# Shaping a nanobody against a Streptomyces polyketide cyclase

Target, a polyketide cyclase from Streptomyces: MIPVNDKPLSKRTPEEVYASHGAALMAEDLDALAANFAEDAVIITPAGVRHGKDGARQNFTQLFSDLPQAEWDMKTTLFGGEILFLEWSATSAENNATHGVDTFVIRDGLIQAQTVRYALTPKSR

Starting nanobody: QVQLQESGGGLVQPGGSLRLSCAASGFTFRSLAMSWVRQAPGEGREWVSSIAWKNGNTYYDDSVKGRFTIARDNVKNTLYLLMDSLKSDDTAVYYCTTWVSYPGTHHQRAVWGQGTQVTVSS

Here is the predicted structure of the unmutated complex.
Amino acid sequence: MIPVNDKPLSKRTPEEVYASHGAALMAEDLDALAANFAEDAVIITPAGVRHGKDGARQNFTQLFSDLPQAEWDMKTTLFGGEILFLEWSATSAENNATHGVDTFVIRDGLIQAQTVRYALTPKSR
Amino acid sequence: QVQLQESGGGLVQPGGSLRLSCAASGFTFRSLAMSWVRQAPGEGREWVSSIAWKNGNTYYDDSVKGRFTIARDNVKNTLYLLMDSLKSDDTAVYYCTTWVSYPGTHHQRAVWGQGTQVTVSS
Repeated sequence: MIPVNDKPLSKRTPEEVYASHGAALMAEDLDALAANFAEDAVIITPAGVRHGKDGARQNFTQLFSDLPQAEWDMKTTLFGGEILFLEWSATSAENNATHGVDTFVIRDGLIQAQTVRYALTPKSR
Repeated sequence: QVQLQESGGGLVQPGGSLRLSCAASGFTFRSLAMSWVRQAPGEGREWVSSIAWKNGNTYYDDSVKGRFTIARDNVKNTLYLLMDSLKSDDTAVYYCTTWVSYPGTHHQRAVWGQGTQVTVSS
């Protein structure tokens, strides 16, 4: 029998947070995505700096507008302590994304910071 | 290579129970966690539950806590979702999904099952 285990979010490892992030990303579930971010998280893109769970929702709303129902290719996933480095690309009906690069700082079971950059290429040419 | 196949969906009355299964098949793969995601007709997808591969820790969306139980059988390589106290709002196609690593690389890709329909009729 496997016991029911509802571990507090603060006890999650960086790997567990990333797994939750990936599931939420594939679901395009803004609430689940935001739940993985700290209330005072810092999110940096080339467009500027956003904060907290609301900042995450705004950022991912834009991402899903750019890349609706994307197929994600996480080319490189590397953990260094509390730091996660991602390289990725994505394909969708509207756009493709290339040269995706993220850095996450994950501490106390939550994303404390994220930087993210990618290049869009329209699908139709 | 890695394939996921859901089963166990069906029609059930409110307050009823179902057990969903997700059989994983393929050669060697690595996964950080396996998840259940659902999608109701005309709605976006919603994360339901995850179980961590290594330590077996479980996580649930607030809407299903206390009603749903995720479990994994390592011998059968099968993921389960035990659903109790089902409500009409639980009506959806349920998918199992995971991120898998190719051996010897840091490359990961998403794998989805085809889904199983759960209908809670009022």

The site spans a helical face of the target, including Glu16, Tyr18 and Met26, and a strand running from Trp72 to Leu78. Lys7 and Arg12 lie in nearby loops. The nanobody's CDR2 faces the region around Glu16, while CDR3 follows the strand and joins framework residues around Met26.

All structures and outcomes here come from computation, not from measurement. Residues are numbered sequentially, not by an antibody scheme. Each design is built on, and compared with, the best so far, called the template.

## Design 1: threonine 97 to tyrosine

Thr97 in CDR3 rests against target Met26. The substitution is predicted to be deleterious. The complex cannot be modelled reliably, but an aromatic ring may be too bulky here.

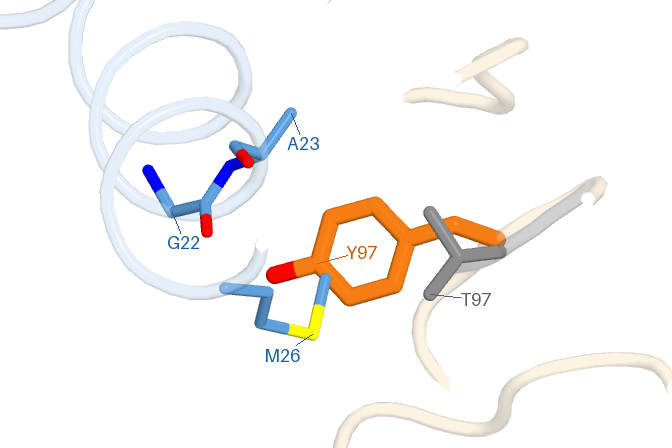
Threonine 97 to tyrosine, overlaid on the template's pose near target Gly22, Ala23 and Met26, with the old side chain gray, the new one orange and target residues blue. Here and below, any dashes link polar atoms that lie close in one sampled model; the text counts only contacts that most of the models share.

## Design 2: tryptophan 99 to leucine, histidine 107 to valine, alanine 110 to phenylalanine

In CDR3, Trp99 touches target Gly22, Met26, Trp72 and Met74, His107 hydrogen-bonds to Asp73, and Ala110 meets Met26. Computed binding goes down. No dependable pose emerges, so lost contacts and crowding by phenylalanine both remain possible causes.

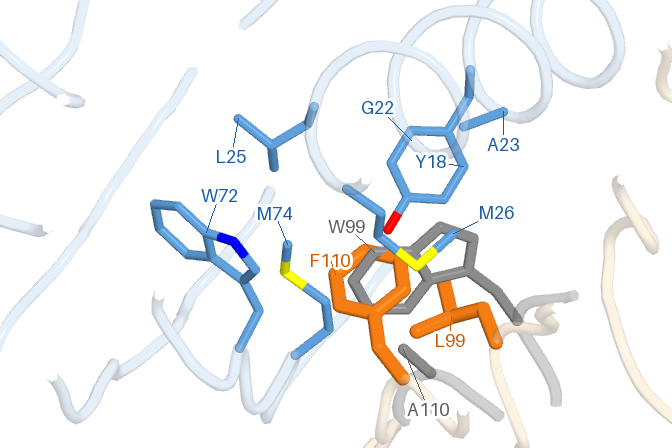
Tryptophan 99 to leucine and alanine 110 to phenylalanine, with target Gly22, Met26, Trp72 and Met74.

## Design 3: threonine 58 to valine

Thr58 in CDR2 hydrogen-bonds to the backbone of target Asn5. The substitution is predicted to be neutral and is not kept. Valine touches Asn5 without hydrogen bonding, suggesting that those bonds contribute little.

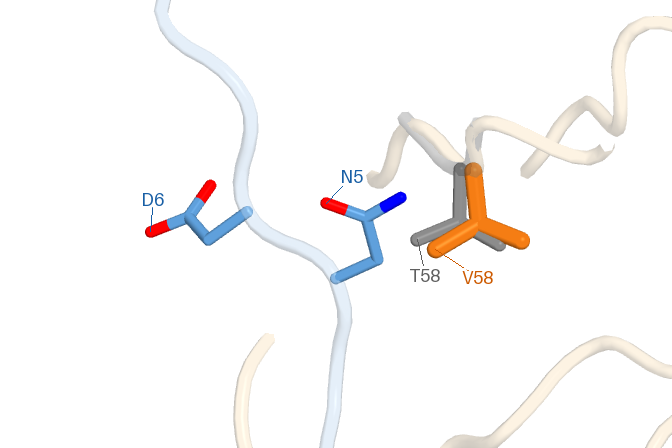
Threonine 58 to valine, beside target Asn5 and Asp6.

## Design 4: leucine 32 to phenylalanine, alanine 33 to arginine, asparagine 55 to arginine

In CDR1, Leu32 contacts target Tyr18 and Ala33 grazes Ala19; Asn55 in CDR2 hydrogen-bonds to Glu16. This design is expected to be a much weaker binder. Its placement is uncertain, though the larger side chains may not fit against the helix.

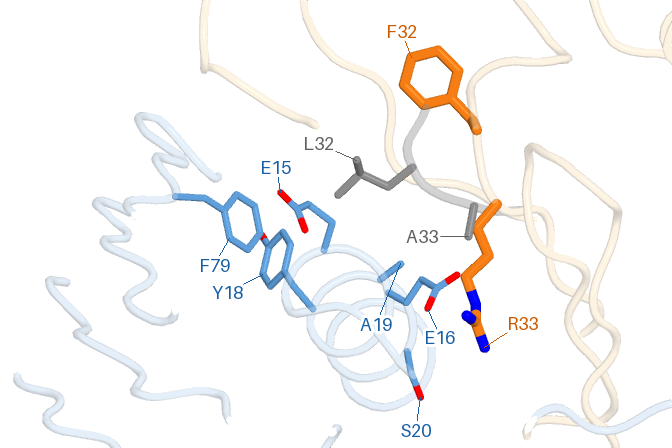
Leucine 32 to phenylalanine and alanine 33 to arginine, near target Glu16, Tyr18 and Ala19.

## Design 5: asparagine 57 to glutamine

Asn57 in CDR2 hydrogen-bonds to target Asn5 and Glu16 and touches Lys7. Computed binding is about the same, so the template stands. Glutamine lies against Asn5 and Lys7 but drops the hydrogen bonds, which appear dispensable.

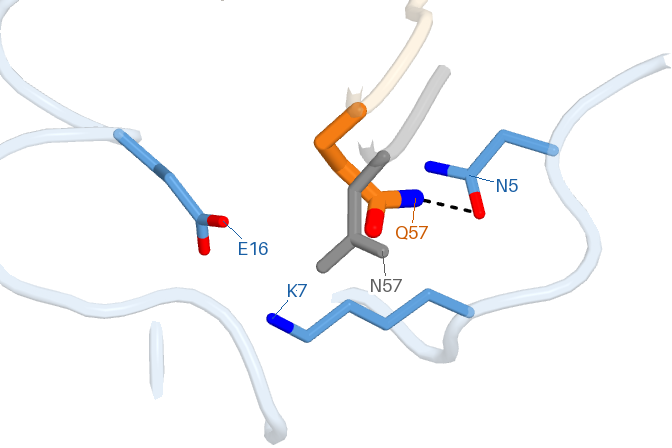
Asparagine 57 to glutamine, with target Asn5, Lys7 and Glu16.

## Design 6: serine 35 to phenylalanine, threonine 58 to tyrosine, glutamine 108 to valine

Ser35 in CDR1 brushes target Ala23, and Thr58 bonds to Asn5. Gln108 in CDR3 pairs backbones with target Met74 and touches Thr77. The combination underperforms in silico. With no trustworthy pose, contacts cannot explain why.

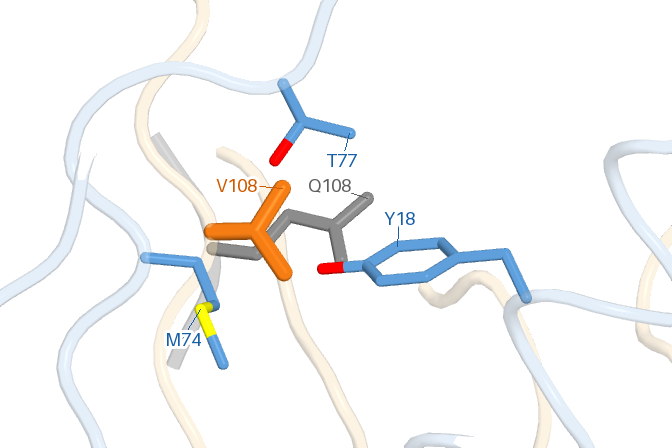
Glutamine 108 to valine, near target Tyr18, Met74 and Thr77.

## Design 7: tyrosine 59 to glutamate

Tyr59 in CDR2 lies against target Arg12 and hydrogen-bonds to Glu16. The substitution is predicted to be beneficial, and this design becomes the template. Glu59 forms a salt bridge with Arg12 and a hydrogen bond to target Ser20, so complementary charge is a likely reason.

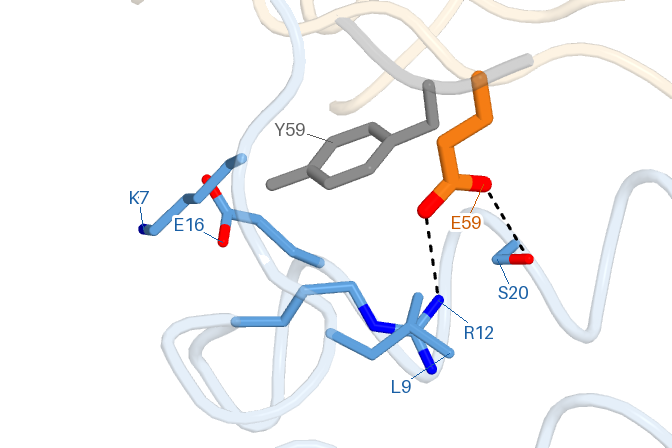
Tyrosine 59 to glutamate, with target Arg12, Glu16 and Ser20.

## Design 8: arginine 30 to isoleucine, glutamate 59 to tyrosine, tyrosine 102 to arginine

Glu59 pairs with target Arg12, while Arg30 in CDR1 and Tyr102 in CDR3 make no lasting contact. The set is predicted to be neutral and is not adopted. Tyr59 again leans on Arg12, and positions 30 and 102 stay unengaged. New hydrogen bonds from Gln108 to target Tyr18 and Thr77 may offset the lost salt bridge.

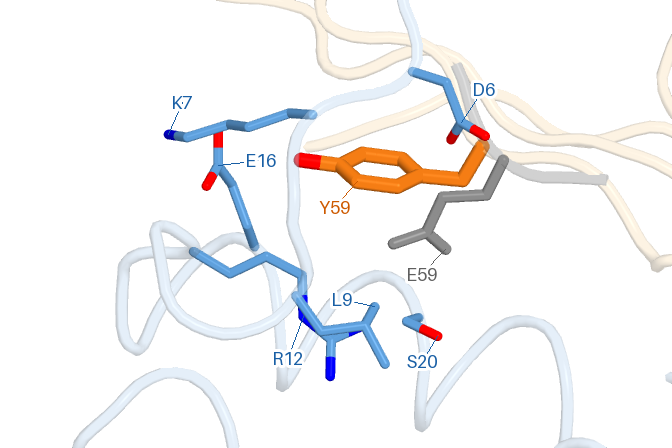
Glutamate 59 to tyrosine, near target Arg12, Glu16 and Ser20.

## Design 9: alanine 52 to methionine, glutamate 59 to tyrosine, tyrosine 102 to arginine

Ala52 in CDR2, like Tyr102, has no stable contact, whereas Glu59 engages target Arg12 and Ser20. This design outperforms the template in silico, and all three substitutions carry forward.

Met52 reaches target Glu16 and Ala19, and Tyr59 contacts Lys7, Arg12 and Glu16. Arg102 stays unengaged, but binder Gln108 bonds to Tyr18 and binder Arg109 forms a salt bridge with Asp73. Methionine plausibly fills a gap against the helix, although its effect is not isolated.

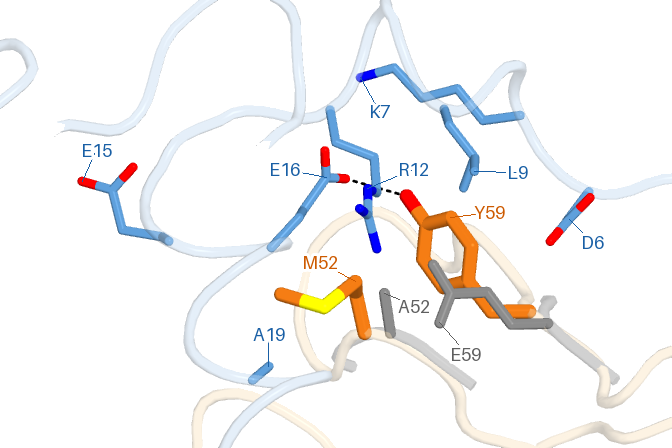
Alanine 52 to methionine and glutamate 59 to tyrosine, with target Lys7, Arg12, Glu16 and Ala19.

## Design 10: glutamine 108 to isoleucine

Gln108 now hydrogen-bonds to target Tyr18 and Thr77, besides pairing backbones with Met74. The substitution is expected to hurt. Isoleucine keeps the pairing and touches Thr77, but its side chain cannot hydrogen-bond, which probably explains the loss.

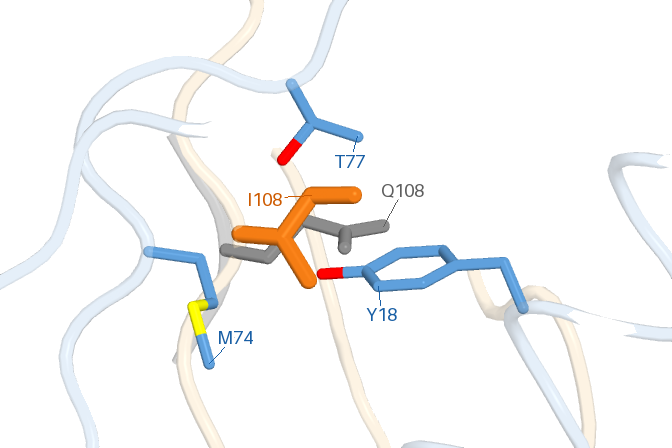
Glutamine 108 to isoleucine, with target Tyr18, Met74 and Thr77.

## Design 11: threonine 98, tryptophan 99 and glutamine 108, each to tyrosine

Thr98 in CDR3 skims target Met26, Trp99 bridges helix and strand, and Gln108 bonds to Tyr18 and Thr77. Computed binding goes down sharply. Tyr98 makes no lasting contact, Tyr99 touches Tyr18 and Met26 but loses Gly22, Trp72 and Met74, and Tyr108 lacks glutamine's side-chain bonds. Several of these losses may contribute.

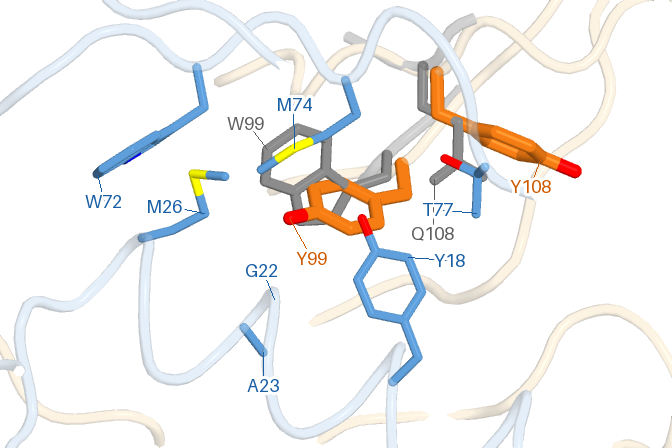
Tryptophan 99 and glutamine 108 to tyrosine, among target Tyr18, Gly22, Met26, Trp72 and Met74.

## Design 12: tyrosine 59 to arginine, tryptophan 99 to isoleucine, histidine 107 to methionine

Tyr59 contacts target Lys7, Arg12 and Glu16, Trp99 sits between helix and strand, and His107 meets Asp73 and Lys75. The set is predicted to be strongly deleterious. No reliable arrangement is found; charge repulsion at position 59 and loss of the tryptophan ring are possible causes.

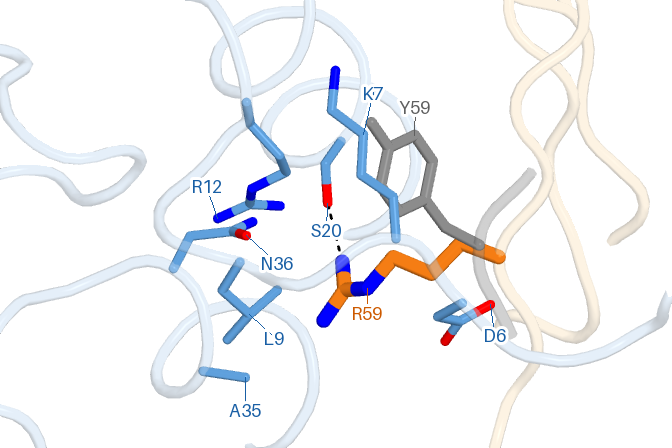
Tyrosine 59 to arginine, near target Lys7, Leu9 and Arg12.

## Design 13: glutamine 108 to valine

Gln108, the partner of target Tyr18 and Thr77, is this time changed to valine alone. The design is expected to be a weaker binder. Only the backbone pairing with Met74 remains at this position, and binder Arg109 loses its salt bridge. As with isoleucine, a missing polar group is the likely cost.

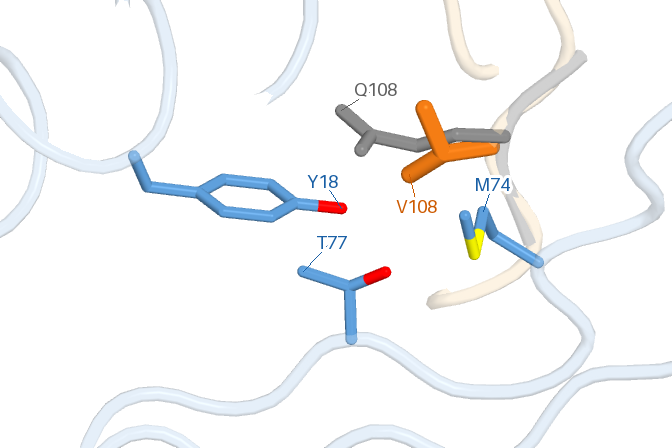
Glutamine 108 to valine, beside target Tyr18, Met74 and Thr77.

## Design 14: methionine 52 to aspartate, tryptophan 53 to leucine, glutamine 108 to aspartate

Met52 covers target Glu16 and Ala19, its CDR2 neighbor Trp53 has no persistent contact, and Gln108 bonds to Tyr18 and Thr77. The combination is predicted to be neutral and is not kept. Asp52 brings like charge near Glu16, Leu53 stays unengaged, and Asp108 preserves the Tyr18 hydrogen bond, suggesting that another polar residue can serve there.

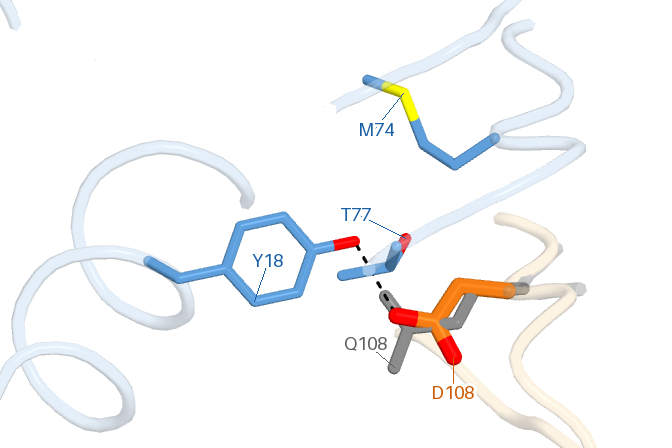
Glutamine 108 to aspartate, with target Tyr18, Met74 and Thr77.

## Design 15: methionine 52 to aspartate

Only Met52, which lies on target Glu16 and Ala19, is replaced. The design underperforms by a wide margin in silico. Aspartate gives up that packing and probably repels Glu16, and binder Gln108 loses its bond to Tyr18. The other substitutions in design 14 apparently compensate, perhaps by holding on to Tyr18.

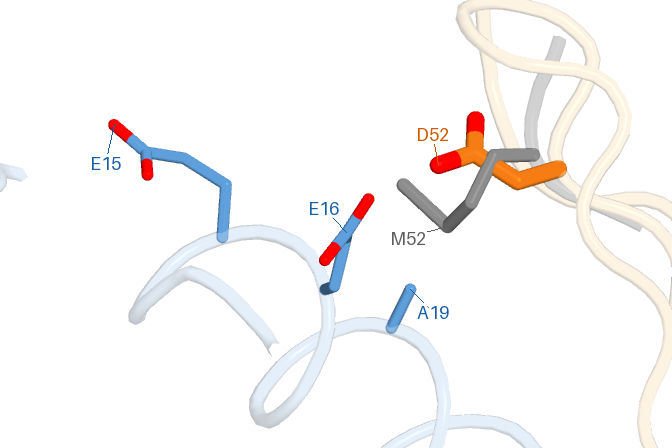
Methionine 52 to aspartate, near target Glu15, Glu16 and Ala19.

## Design 16: arginine 30 to isoleucine, glycine 56 to aspartate, threonine 97 to proline

Thr97 touches target Met26, while Arg30 in CDR1 and Gly56 in CDR2 have no regular partner. Computed binding goes up, and all three substitutions enter the template. Pro97 still meets Met26, and Ile30 and Asp56 remain unengaged, so the contacts do not explain the gain.

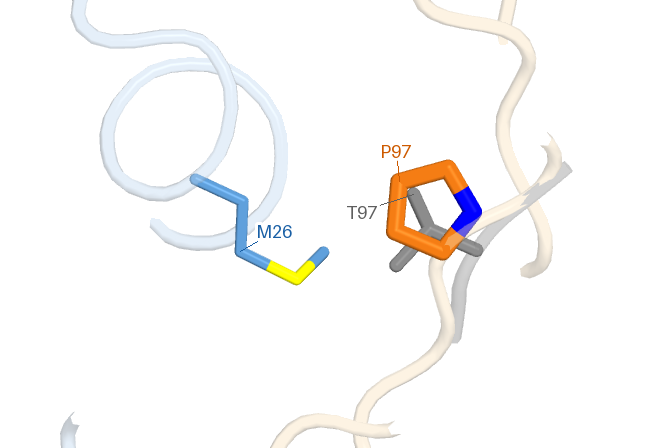
Threonine 97 to proline, beside target Met26.

## Design 17: asparagine 55 to serine

Asn55 hydrogen-bonds to target Glu16. The substitution is expected neither to help nor to hurt, and asparagine stays. Serine makes the same bond, so either small donor seems adequate.

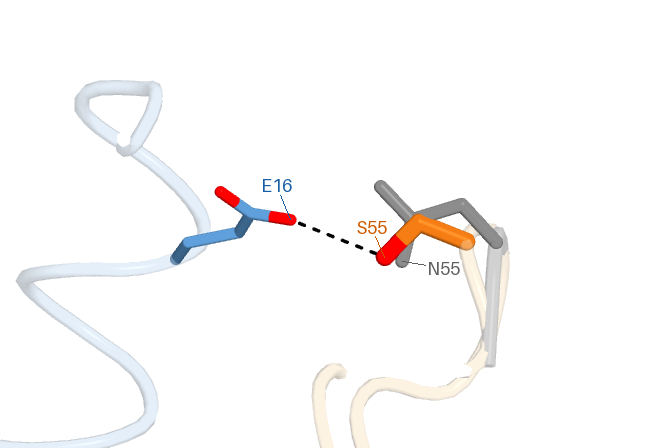
Asparagine 55 to serine, with target Glu16.

## Design 18: tyrosine 59 to lysine

In this template, Tyr59 nestles against target Lys7, Leu9 and Arg12. The substitution is expected to hurt considerably. Lysine loses that packing and sits close to Arg12, and binder Asn57 loses its bond to Glu16. Repulsion between positive charges would fit the opposite result with glutamate.

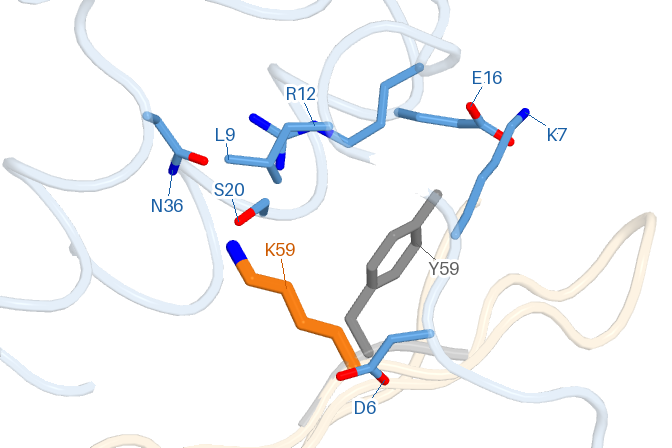
Tyrosine 59 to lysine, near target Lys7, Leu9 and Arg12.

## The best design

Design 16 is the best overall and is predicted to be a much stronger binder than the start, with a confidently modelled interface. It carries arginine 30 to isoleucine, alanine 52 to methionine, glycine 56 to aspartate, threonine 97 to proline and tyrosine 102 to arginine. Position 59 has returned to tyrosine.

Final sequence: QVQLQESGGGLVQPGGSLRLSCAASGFTFISLAMSWVRQAPGEGREWVSSIMWKNDNTYYDDSVKGRFTIARDNVKNTLYLLMDSLKSDDTAVYYCPTWVSRPGTHHQRAVWGQGTQVTVSS

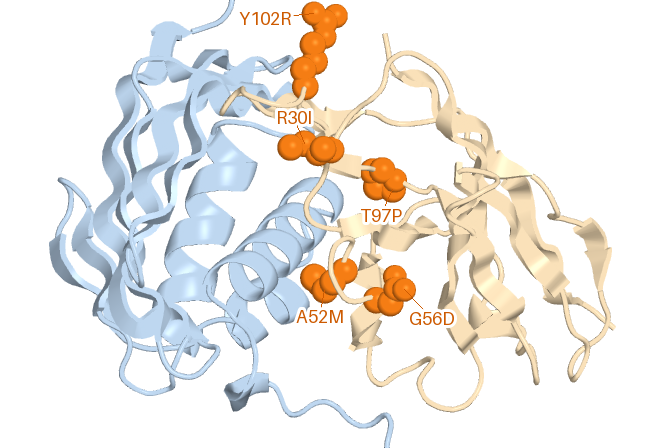
The final complex, with the target pale blue, the binder pale orange and side chains that differ from the start as orange spheres.

## What this target wants from a binder

Around target Met26, the predictions favor close packing by binder Pro97, Trp99, Ala110 and Trp112. Position 97 accepts compact threonine or proline, while tyrosine is disfavored. Trp99 looks worth keeping: every design replacing it underperforms in silico, though none changes it alone.

Along the target strand, binder His106 and Gln108 pair backbones with Thr77 and Met74, and His107 bonds to Asp73. At position 108, the predictions favor a polar side chain that can hydrogen-bond to target Tyr18 over isoleucine or valine.

In CDR2, they favor methionine at 52, a small hydrogen-bond donor at 55, and tyrosine or glutamate at 59, while 57 and 58 tolerate conservative changes. The clearest thing to avoid is like charge: aspartate at 52 beside target Glu16 and lysine at 59 beside target Arg12 each cause a large predicted loss on their own.